Engineering an antibody Fv against a Parcubacteria protein

The target was a glycosyl transferase family 3 N-terminal domain-containing protein from the Parcubacteria group: MGHPFAKMFETALSKSTPTDNAVLTEAMRLLGKGYSPEEIFSVLERMSHGRLDDDETEILVEAVEEFETYRP

The starting antibody Fv was: VH: EVQLVESGGGLIQPGGSLRLSCSASEFSSGIIVETWVRQAPGKGLEWVSIIYFGGYTNYADSVKGRFSISRDDSRNTLYLQMNSLRAEDTAVYYCARDEIDPDSDDPDSDIEIWGQGTMVTVSS VL: QSALTQPPSASGSPGQSVTISCTGTRSVIGPGNFVSWYQQHPGKAPKLIISENSKRPSGVPARFSGSKSGNRASLTVSGLQTEDEADYYCSSYDTSEQTKVFGTGTKVTVL

Folding the sequences together gives this model.
């Protein structure tokens, strides 16, 4: 089984559109609740690799890039 | 419903050590983040330490190098080891747990629980 | 010395509204921060009453509301009742220090 955050981000990915990135929204929610930025980033980055769906890859890469701006 | 109970507080001289425990009444099947928060008599809340789901920890500058947070999942217990205690460490110490169900897409399924607190007095 | 500043006190009569401000730098109240509010009665543990800027946990009366705009968060208690007399704290995670921060606290008195 993958990391539990991966389950949450897959659900968010399924709800995402090119103009409404629910993955980033969920990542920011976890950050705001005090979860580790390093852990969040590593899960997002891992999920962004090796995907067959180009739209999913775009959403995840955008989330990775935007989330990185909130890391110290 | 999960309940948290702190124990291990008491009177100690400066330079001494204490270990606080925070026992949870139920095991968690979710993602948990646990913290220690303290409150000096008549003062506000001060965050002390955090342990994340993956085991990464962090500390307030005022306690870094002296306090250590840990979790024993088999006993469902959070610990705070406090060394080199100072008078300014005198406070009620609360444990708190934030719990998320990774299988739910309902944000109202997230819960935050606090214990009742345990008093630590550091006095000569 | 807290990075989140609140007024030390606020008061109102039963049925009135009280609004408590919480201000800080962008690293503690900004686009990447969720603000929580806690209520604490004397001798009791804090209780979460607002999460994620404006969400009420189950069991929290609707008269409690929260908002965030710019570097300011606000808690409003409308229809003030005597049991609302308590200390209130805002809280967020400082993204630059990776630490949790509590506000300086506000004592609410019901007149």
């Amino acid at each position: 089984m993958g990391h539990p955050f991966a389950k949450m981000f897959e659900t968010a990915l399924s709800k995402s559109t090119p103009t409404d990135n629910a993955v980033l929204t969920e990542a920011m929610r976890l950050l705001g609740k005090g979860y580790s930025p390093e852990e969040i980033f590593s899960v997002l980055e891992r999920m962004s690799h090796g995907r067959l769906d180009d739209d999913e890859t775009e959403i995840l890469v955008e989330a990775v890039e935007e989330f990185e701006t909130y890391r110290p | 419903e999960v309940q948290l109970v702190e124990s291990g507080g008491g009177l100690i001289q400066p330079g001494g050590s204490l270990r606080l425990s925070c026992s949870a009444s139920e095991f968690s099947s979710g993602i948990i983040v646990e913290t220690w928060v303290r409150q000096a008599p008549g003062k506000g809340l001060e965050w002390v330490s955090i342990i994340y789901f993956g085991g990464y920890t962090n500390y307030a500058d005022s306690v870094k190098g002296r306090f250590s947070i840990s979790r024993d999942d088999s006993r469902n217990t959070l610990y705070l080891q406090m060394n080199s205690l100072r008078a300014e460490d005198t406070a009620v110490y609360y444990c708190a747990r934030d719990e998320i169900d990774p299988d739910s897409d309902d944000p109202d399924s997230d819960i935050e629980i606090w214990g009742q607190g345990t008093m630590v007095t550091v006095s000569s | 010395q807290s990075a989140l500043t609140q007024p030390p006190s606020a008061s109102g009569s039963p049925g009135q509204s009280v609004t408590i401000s919480c201000t800080g730098t962008r690293s503690v109240i900004g686009p990447g921060n969720f603000v929580s509010w806690y209520q604490q009665h004397p001798g009791k543990a804090p209780k979460l009453i607002i999460s994620e800027n404006s969400k009420r946990p189950s069991g929290v009366p609707a008269r409690f509301s929260g908002s965030k705009s710019g570097n300011r968060a606000s808690l409003t208690v409308s229809g003030l009742q005597t049991e609302d007399e308590a200390d209130y704290y805002c809280s967020s995670y400082d993204t630059s220090e990776q630490t949790k921060v509590f506000g300086t606290g506000t004592k609410v008195t019901v007149l």

The site centred on the target's G34–Y35–S36 loop, the preceding helix bearing R29 and K33, and a hydrophobic patch of P4, F5 and M8. Heavy-chain I31, V33, Y52 and I100 surrounded target Y35, while acidic side chains from both antibody chains paired with target lysines and arginine. Numbering is sequential along each chain and follows no antibody scheme.

All structures and binding outcomes were computed, and none has experimental support. Each candidate was built from the best design so far, called the template, and compared with it.

Heavy-chain Y56→M was predicted to be neutral for binding. The tyrosine had only grazed target S36 and E38, and methionine still grazed S36, suggesting that the ring contributed little in this pose.

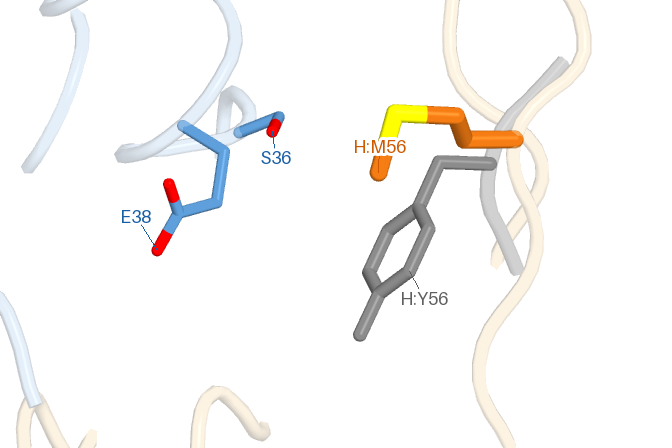
Heavy-chain Y56→M near target S36 and E38, with the old side chain gray, the new one orange and target residues blue. Only one of the repeated predictions is pictured each time, with dashes for its possible hydrogen bonds; the text goes by what most predictions agree on, which may be fewer bonds.

The modelled interaction of heavy-chain P102→W lost strength against the template. Proline had rested against target P4 and M8, whereas tryptophan could not be placed reliably. A small, rigid residue may fit this patch better.

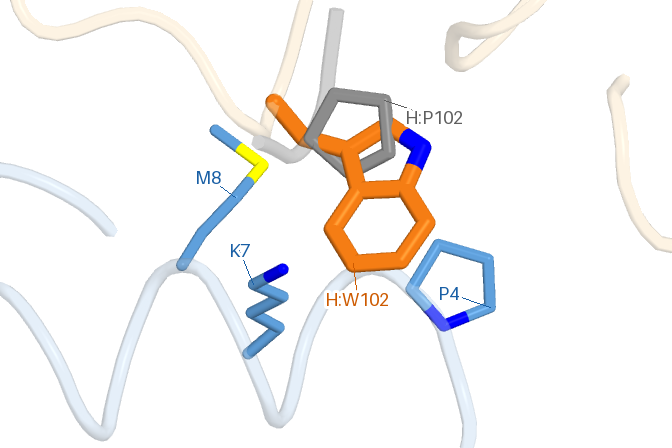
Heavy-chain P102→W beside target P4, K7 and M8.

With heavy-chain D98→G + E99→P + I100→F, the predicted grip was far looser. Heavy-chain D98 had formed a salt bridge with target K33, and I100 had packed against target M8, K33 and Y35. No dependable pose emerged. Adjacent glycine and proline might have reshaped the antibody loop, but no substitution could be singled out.

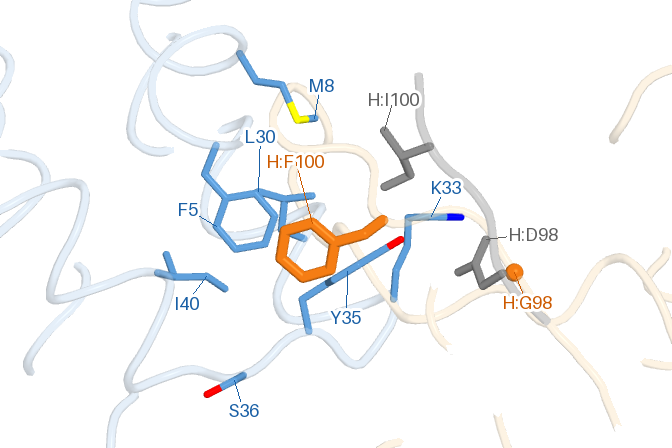
Heavy-chain I100→F and D98→G, laid onto the template's pose, near target M8, K33 and Y35.

By the model's reckoning, heavy-chain D98→L + light-chain Y93→M bound about as well as the template, which was retained. Leucine exchanged the salt bridge for packing against target K33 and Y35, while methionine lost the tyrosine's packing against target K33 and G34. Gains and losses may have cancelled.

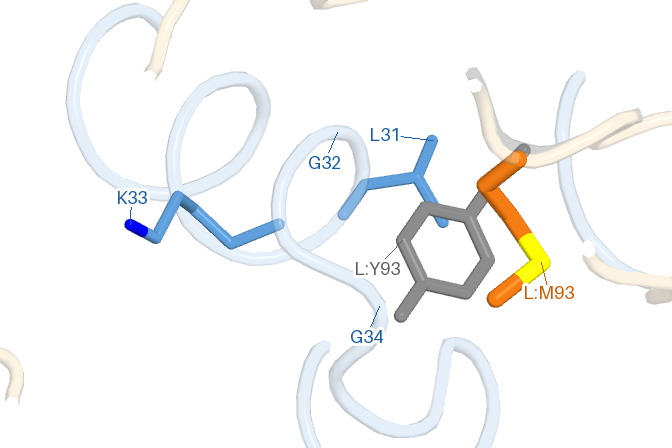
Light-chain Y93→M beside target L31 through G34.

Light-chain T95→W had an essentially neutral predicted effect. Threonine had skimmed target L31, Y70 and P72. Tryptophan settled against Y70, but this added contact brought no evident advantage.

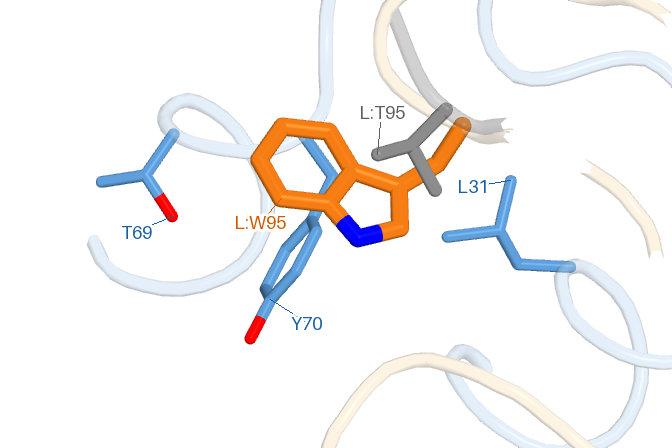
Light-chain T95→W near target L31, T69 and Y70.

The computed interaction weakened with heavy-chain V33→I + D98→W + P102→E. The original residues had engaged target Y35, K33 and the P4/M8 patch, respectively, and their replacements had no reliable placement. Crowding near target Y35 and a charge against the hydrophobic patch were both plausible causes.

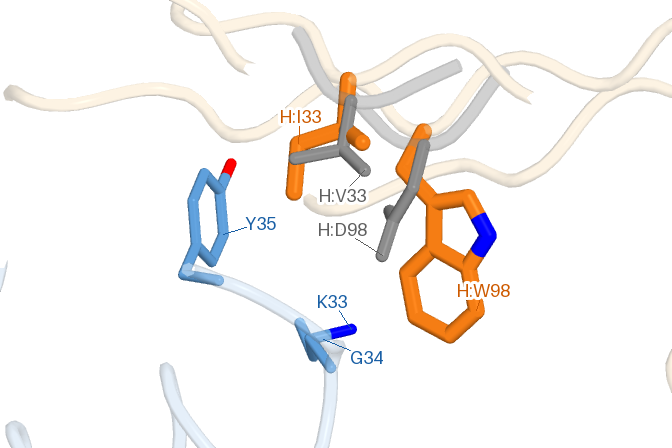
Heavy-chain D98→W and V33→I beside target K33, G34 and Y35.

Heavy-chain G54→A + heavy-chain D105→F + light-chain E52→R loosened the predicted grip. The two acids had formed salt bridges with target K15 and R29, respectively. The new arginine might have been repelled by R29, although the pose was too uncertain to show this.

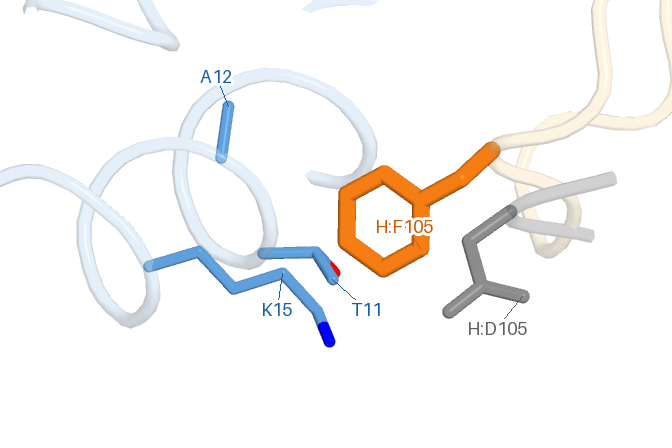
Heavy-chain D105→F near target T11, A12 and K15.

The model judged light-chain G32→L a stronger binder, and it became the template. Glycine had scarcely reached target M28, L31 and Y70, whereas leucine packed against target E66 and F67. Contacts also changed elsewhere, with heavy-chain I50 meeting target G34 and heavy-chain F53 meeting target Y35, so the benefit may have been partly indirect.

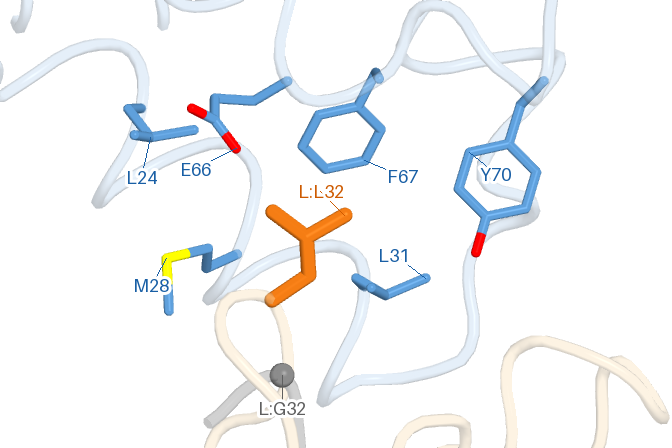
Light-chain G32→L among target L24, M28, L31, E66, F67 and Y70.

Heavy-chain V33→E + Y56→R was predicted to be unfavorable for binding. Glutamate hydrogen-bonded to target Y35 and arginine to the backbone of target G34, but packing elsewhere against target T25, K33 and G34 was lost. The new bonds may not have repaid the cost of withdrawing charged groups from water.

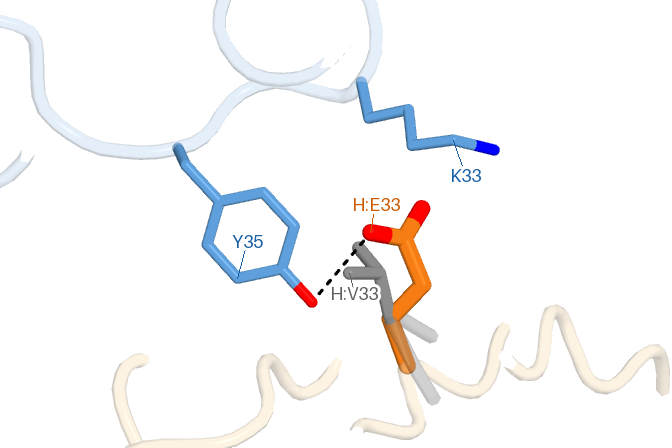
Heavy-chain V33→E beside target K33 and Y35.

The modelled interaction of heavy-chain Y52→V + D98→N gained greatly in strength, and both substitutions were carried forward. Valine preserved packing against target Y35, while asparagine replaced the salt bridge to target K33 with a hydrogen bond. Heavy-chain Y56 now lay against target Y35 and S36, and heavy-chain I31 regained target F5. Removing the bulky ring may have let its neighbors close in, although neither substitution was tested alone.

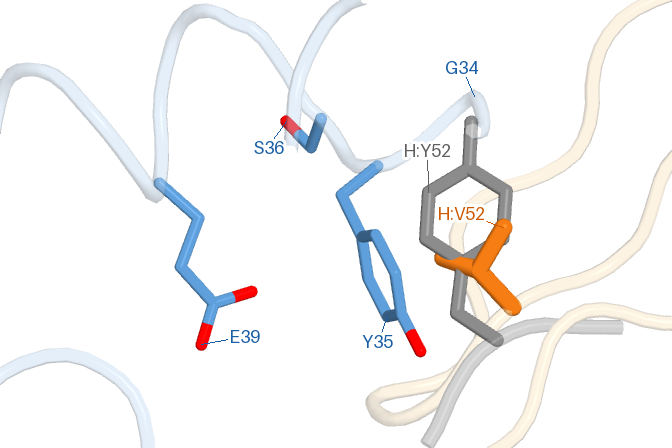
Heavy-chain Y52→V near target G34, Y35, S36 and E39.

With heavy-chain I32→V + V52→D + D105→S, the predicted grip tightened, and this candidate became the template. Aspartate stayed against target Y35 and added a hydrogen bond to the backbone of target S36, a role suited to a short acceptor. Heavy-chain position 32 remained marginal, and serine gave up faint contacts with target T11 and K15. The backbone of heavy-chain I31 also bonded to target Y35, so closer recognition of the loop was a plausible explanation.

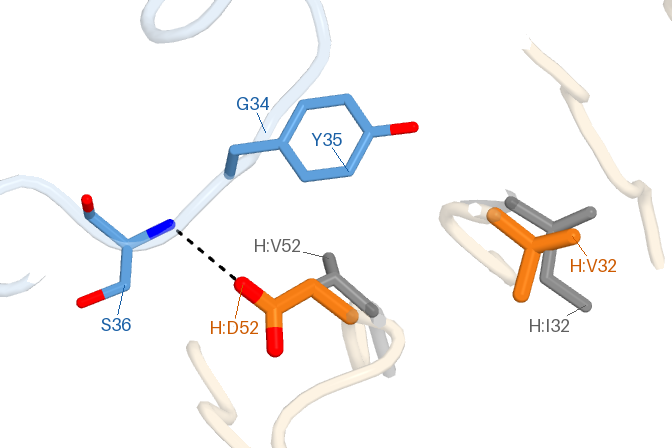
Heavy-chain V52→D and I32→V beside target G34, Y35 and S36.

By the model's reckoning, heavy-chain I31→F + Y56→H was a weaker binder. Phenylalanine kept target P4 and the backbone hydrogen bond but lost packing against target F5 and Y35. Histidine kept target S36 but exchanged Y35 and P37 for E39. Both thus withdrew packing from target Y35, which may explain the decline.

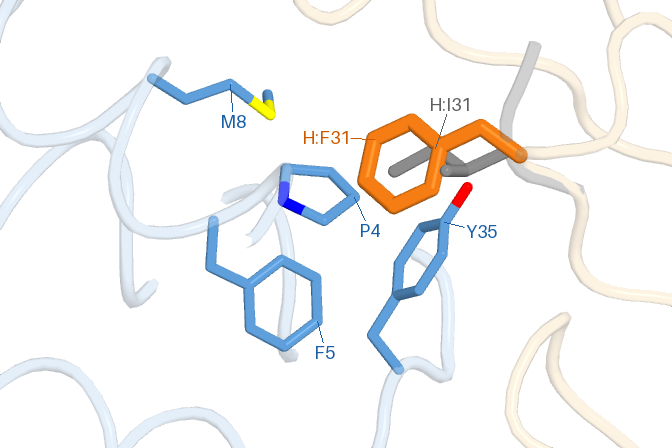
Heavy-chain I31→F near target P4, F5, M8 and Y35.

The predicted effect of heavy-chain N98→I + light-chain Y93→W was unfavorable. Asparagine by now only brushed target K33 and Y35, and isoleucine packed against K33. Tryptophan met target L31 and G32 just as tyrosine had. These contacts did not explain the loss.

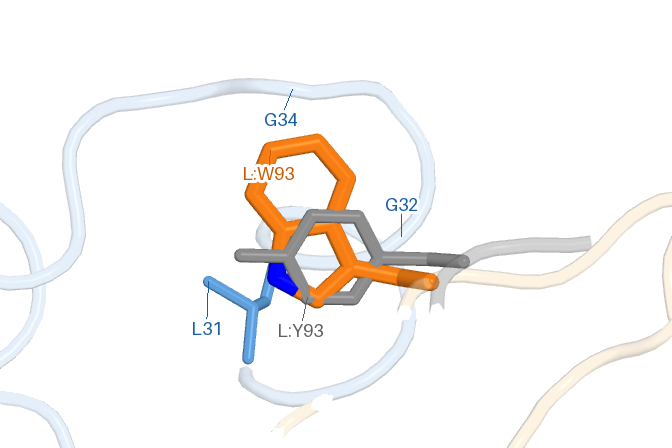
Light-chain Y93→W beside target L31, G32 and G34.

The computed interaction of light-chain E52→D + Q98→D + K100→H was far weaker than the template's. Glutamate had formed salt bridges with target R29 and K33, and glutamine had bonded to the backbone of target Y70. The pose shifted, leaving the aspartates only in passing contact with target K7 and R46, and histidine against target M1. The shorter side chains may have failed to reach the original partners.

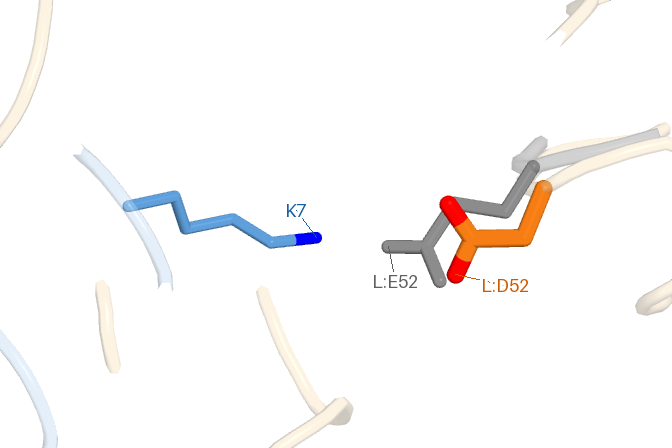
Light-chain E52→D near target K7, with the old binder laid onto the new pose.

Heavy-chain Y56→K gave a looser predicted grip. Tyrosine had spanned target Y35, S36 and P37, whereas lysine retained only S36. The ring, replaceable by methionine when it hardly met the target, appeared to matter once it lay along the loop, though the added charge may also have hurt.

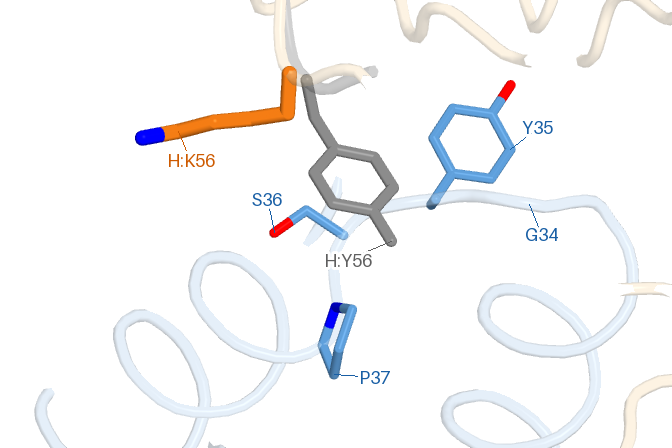
Heavy-chain Y56→K beside target G34 through P37.

The model rated heavy-chain S105→D + light-chain L32→G about as good a binder as the template, which was kept. Both substitutions restored starting residues. Aspartate grazed target K15, while glycine lost the packing that leucine now made against target L24 and M28. The leucine may have become less important as the interface changed, or the aspartate may have compensated.

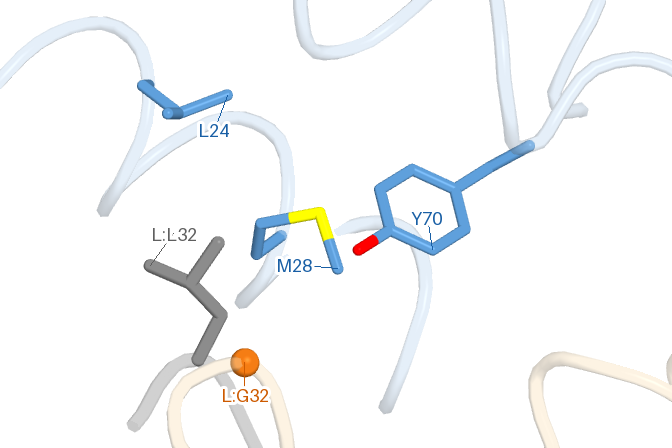
Light-chain L32→G near target L24, M28 and Y70.

The best design overall carried heavy-chain I32→V + Y52→D + D98→N + D105→S and light-chain G32→L. Its interface was modelled with confidence, and it was predicted to bind far better than the starting Fv.

Its sequence was: VH: EVQLVESGGGLIQPGGSLRLSCSASEFSSGIVVETWVRQAPGKGLEWVSIIDFGGYTNYADSVKGRFSISRDDSRNTLYLQMNSLRAEDTAVYYCARNEIDPDSSDPDSDIEIWGQGTMVTVSS VL: QSALTQPPSASGSPGQSVTISCTGTRSVIGPLNFVSWYQQHPGKAPKLIISENSKRPSGVPARFSGSKSGNRASLTVSGLQTEDEADYYCSSYDTSEQTKVFGTGTKVTVL

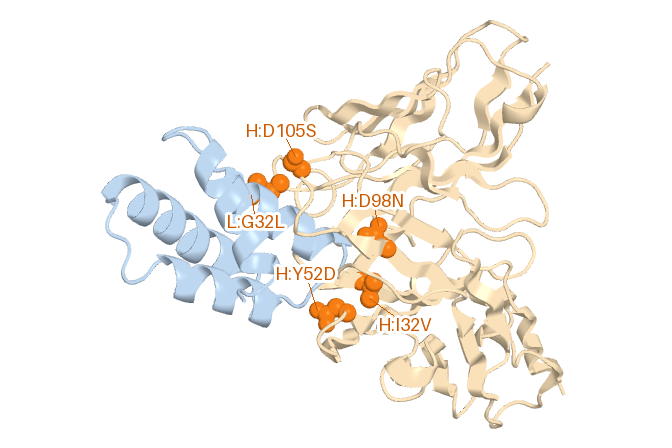
The final complex, with the target pale blue, the binder pale orange and side chains that differ from the start as orange spheres.

The predictions favored a binder that enclosed target Y35 and covered the adjoining hydrophobic patch, using aliphatic heavy-chain I31, V33 and I100, compact P102, and aromatic F53 and Y56. They favored a short side chain at heavy-chain 52, with aspartate reaching the backbone of target S36, alongside asparagine at heavy-chain 98, although these arrived only in combinations. Acids met the target's basic residues: light-chain E52 and heavy-chain D110 paired with target R29 and K33, and heavy-chain D103 with target K7. Light-chain L32, F34 and Y93 supplied packing along the target helix, and light-chain Q98 a hydrogen bond to the backbone of target Y70.

The predictions most directly disfavored tryptophan at heavy-chain 102 and lysine at heavy-chain 56. Combined substitutions also cautioned against extra bulk or charge at heavy-chain 31 and 33, remodelling heavy-chain 98–100, and shortening or reversing the charge of light-chain E52. An added contact did not by itself ensure stronger predicted binding.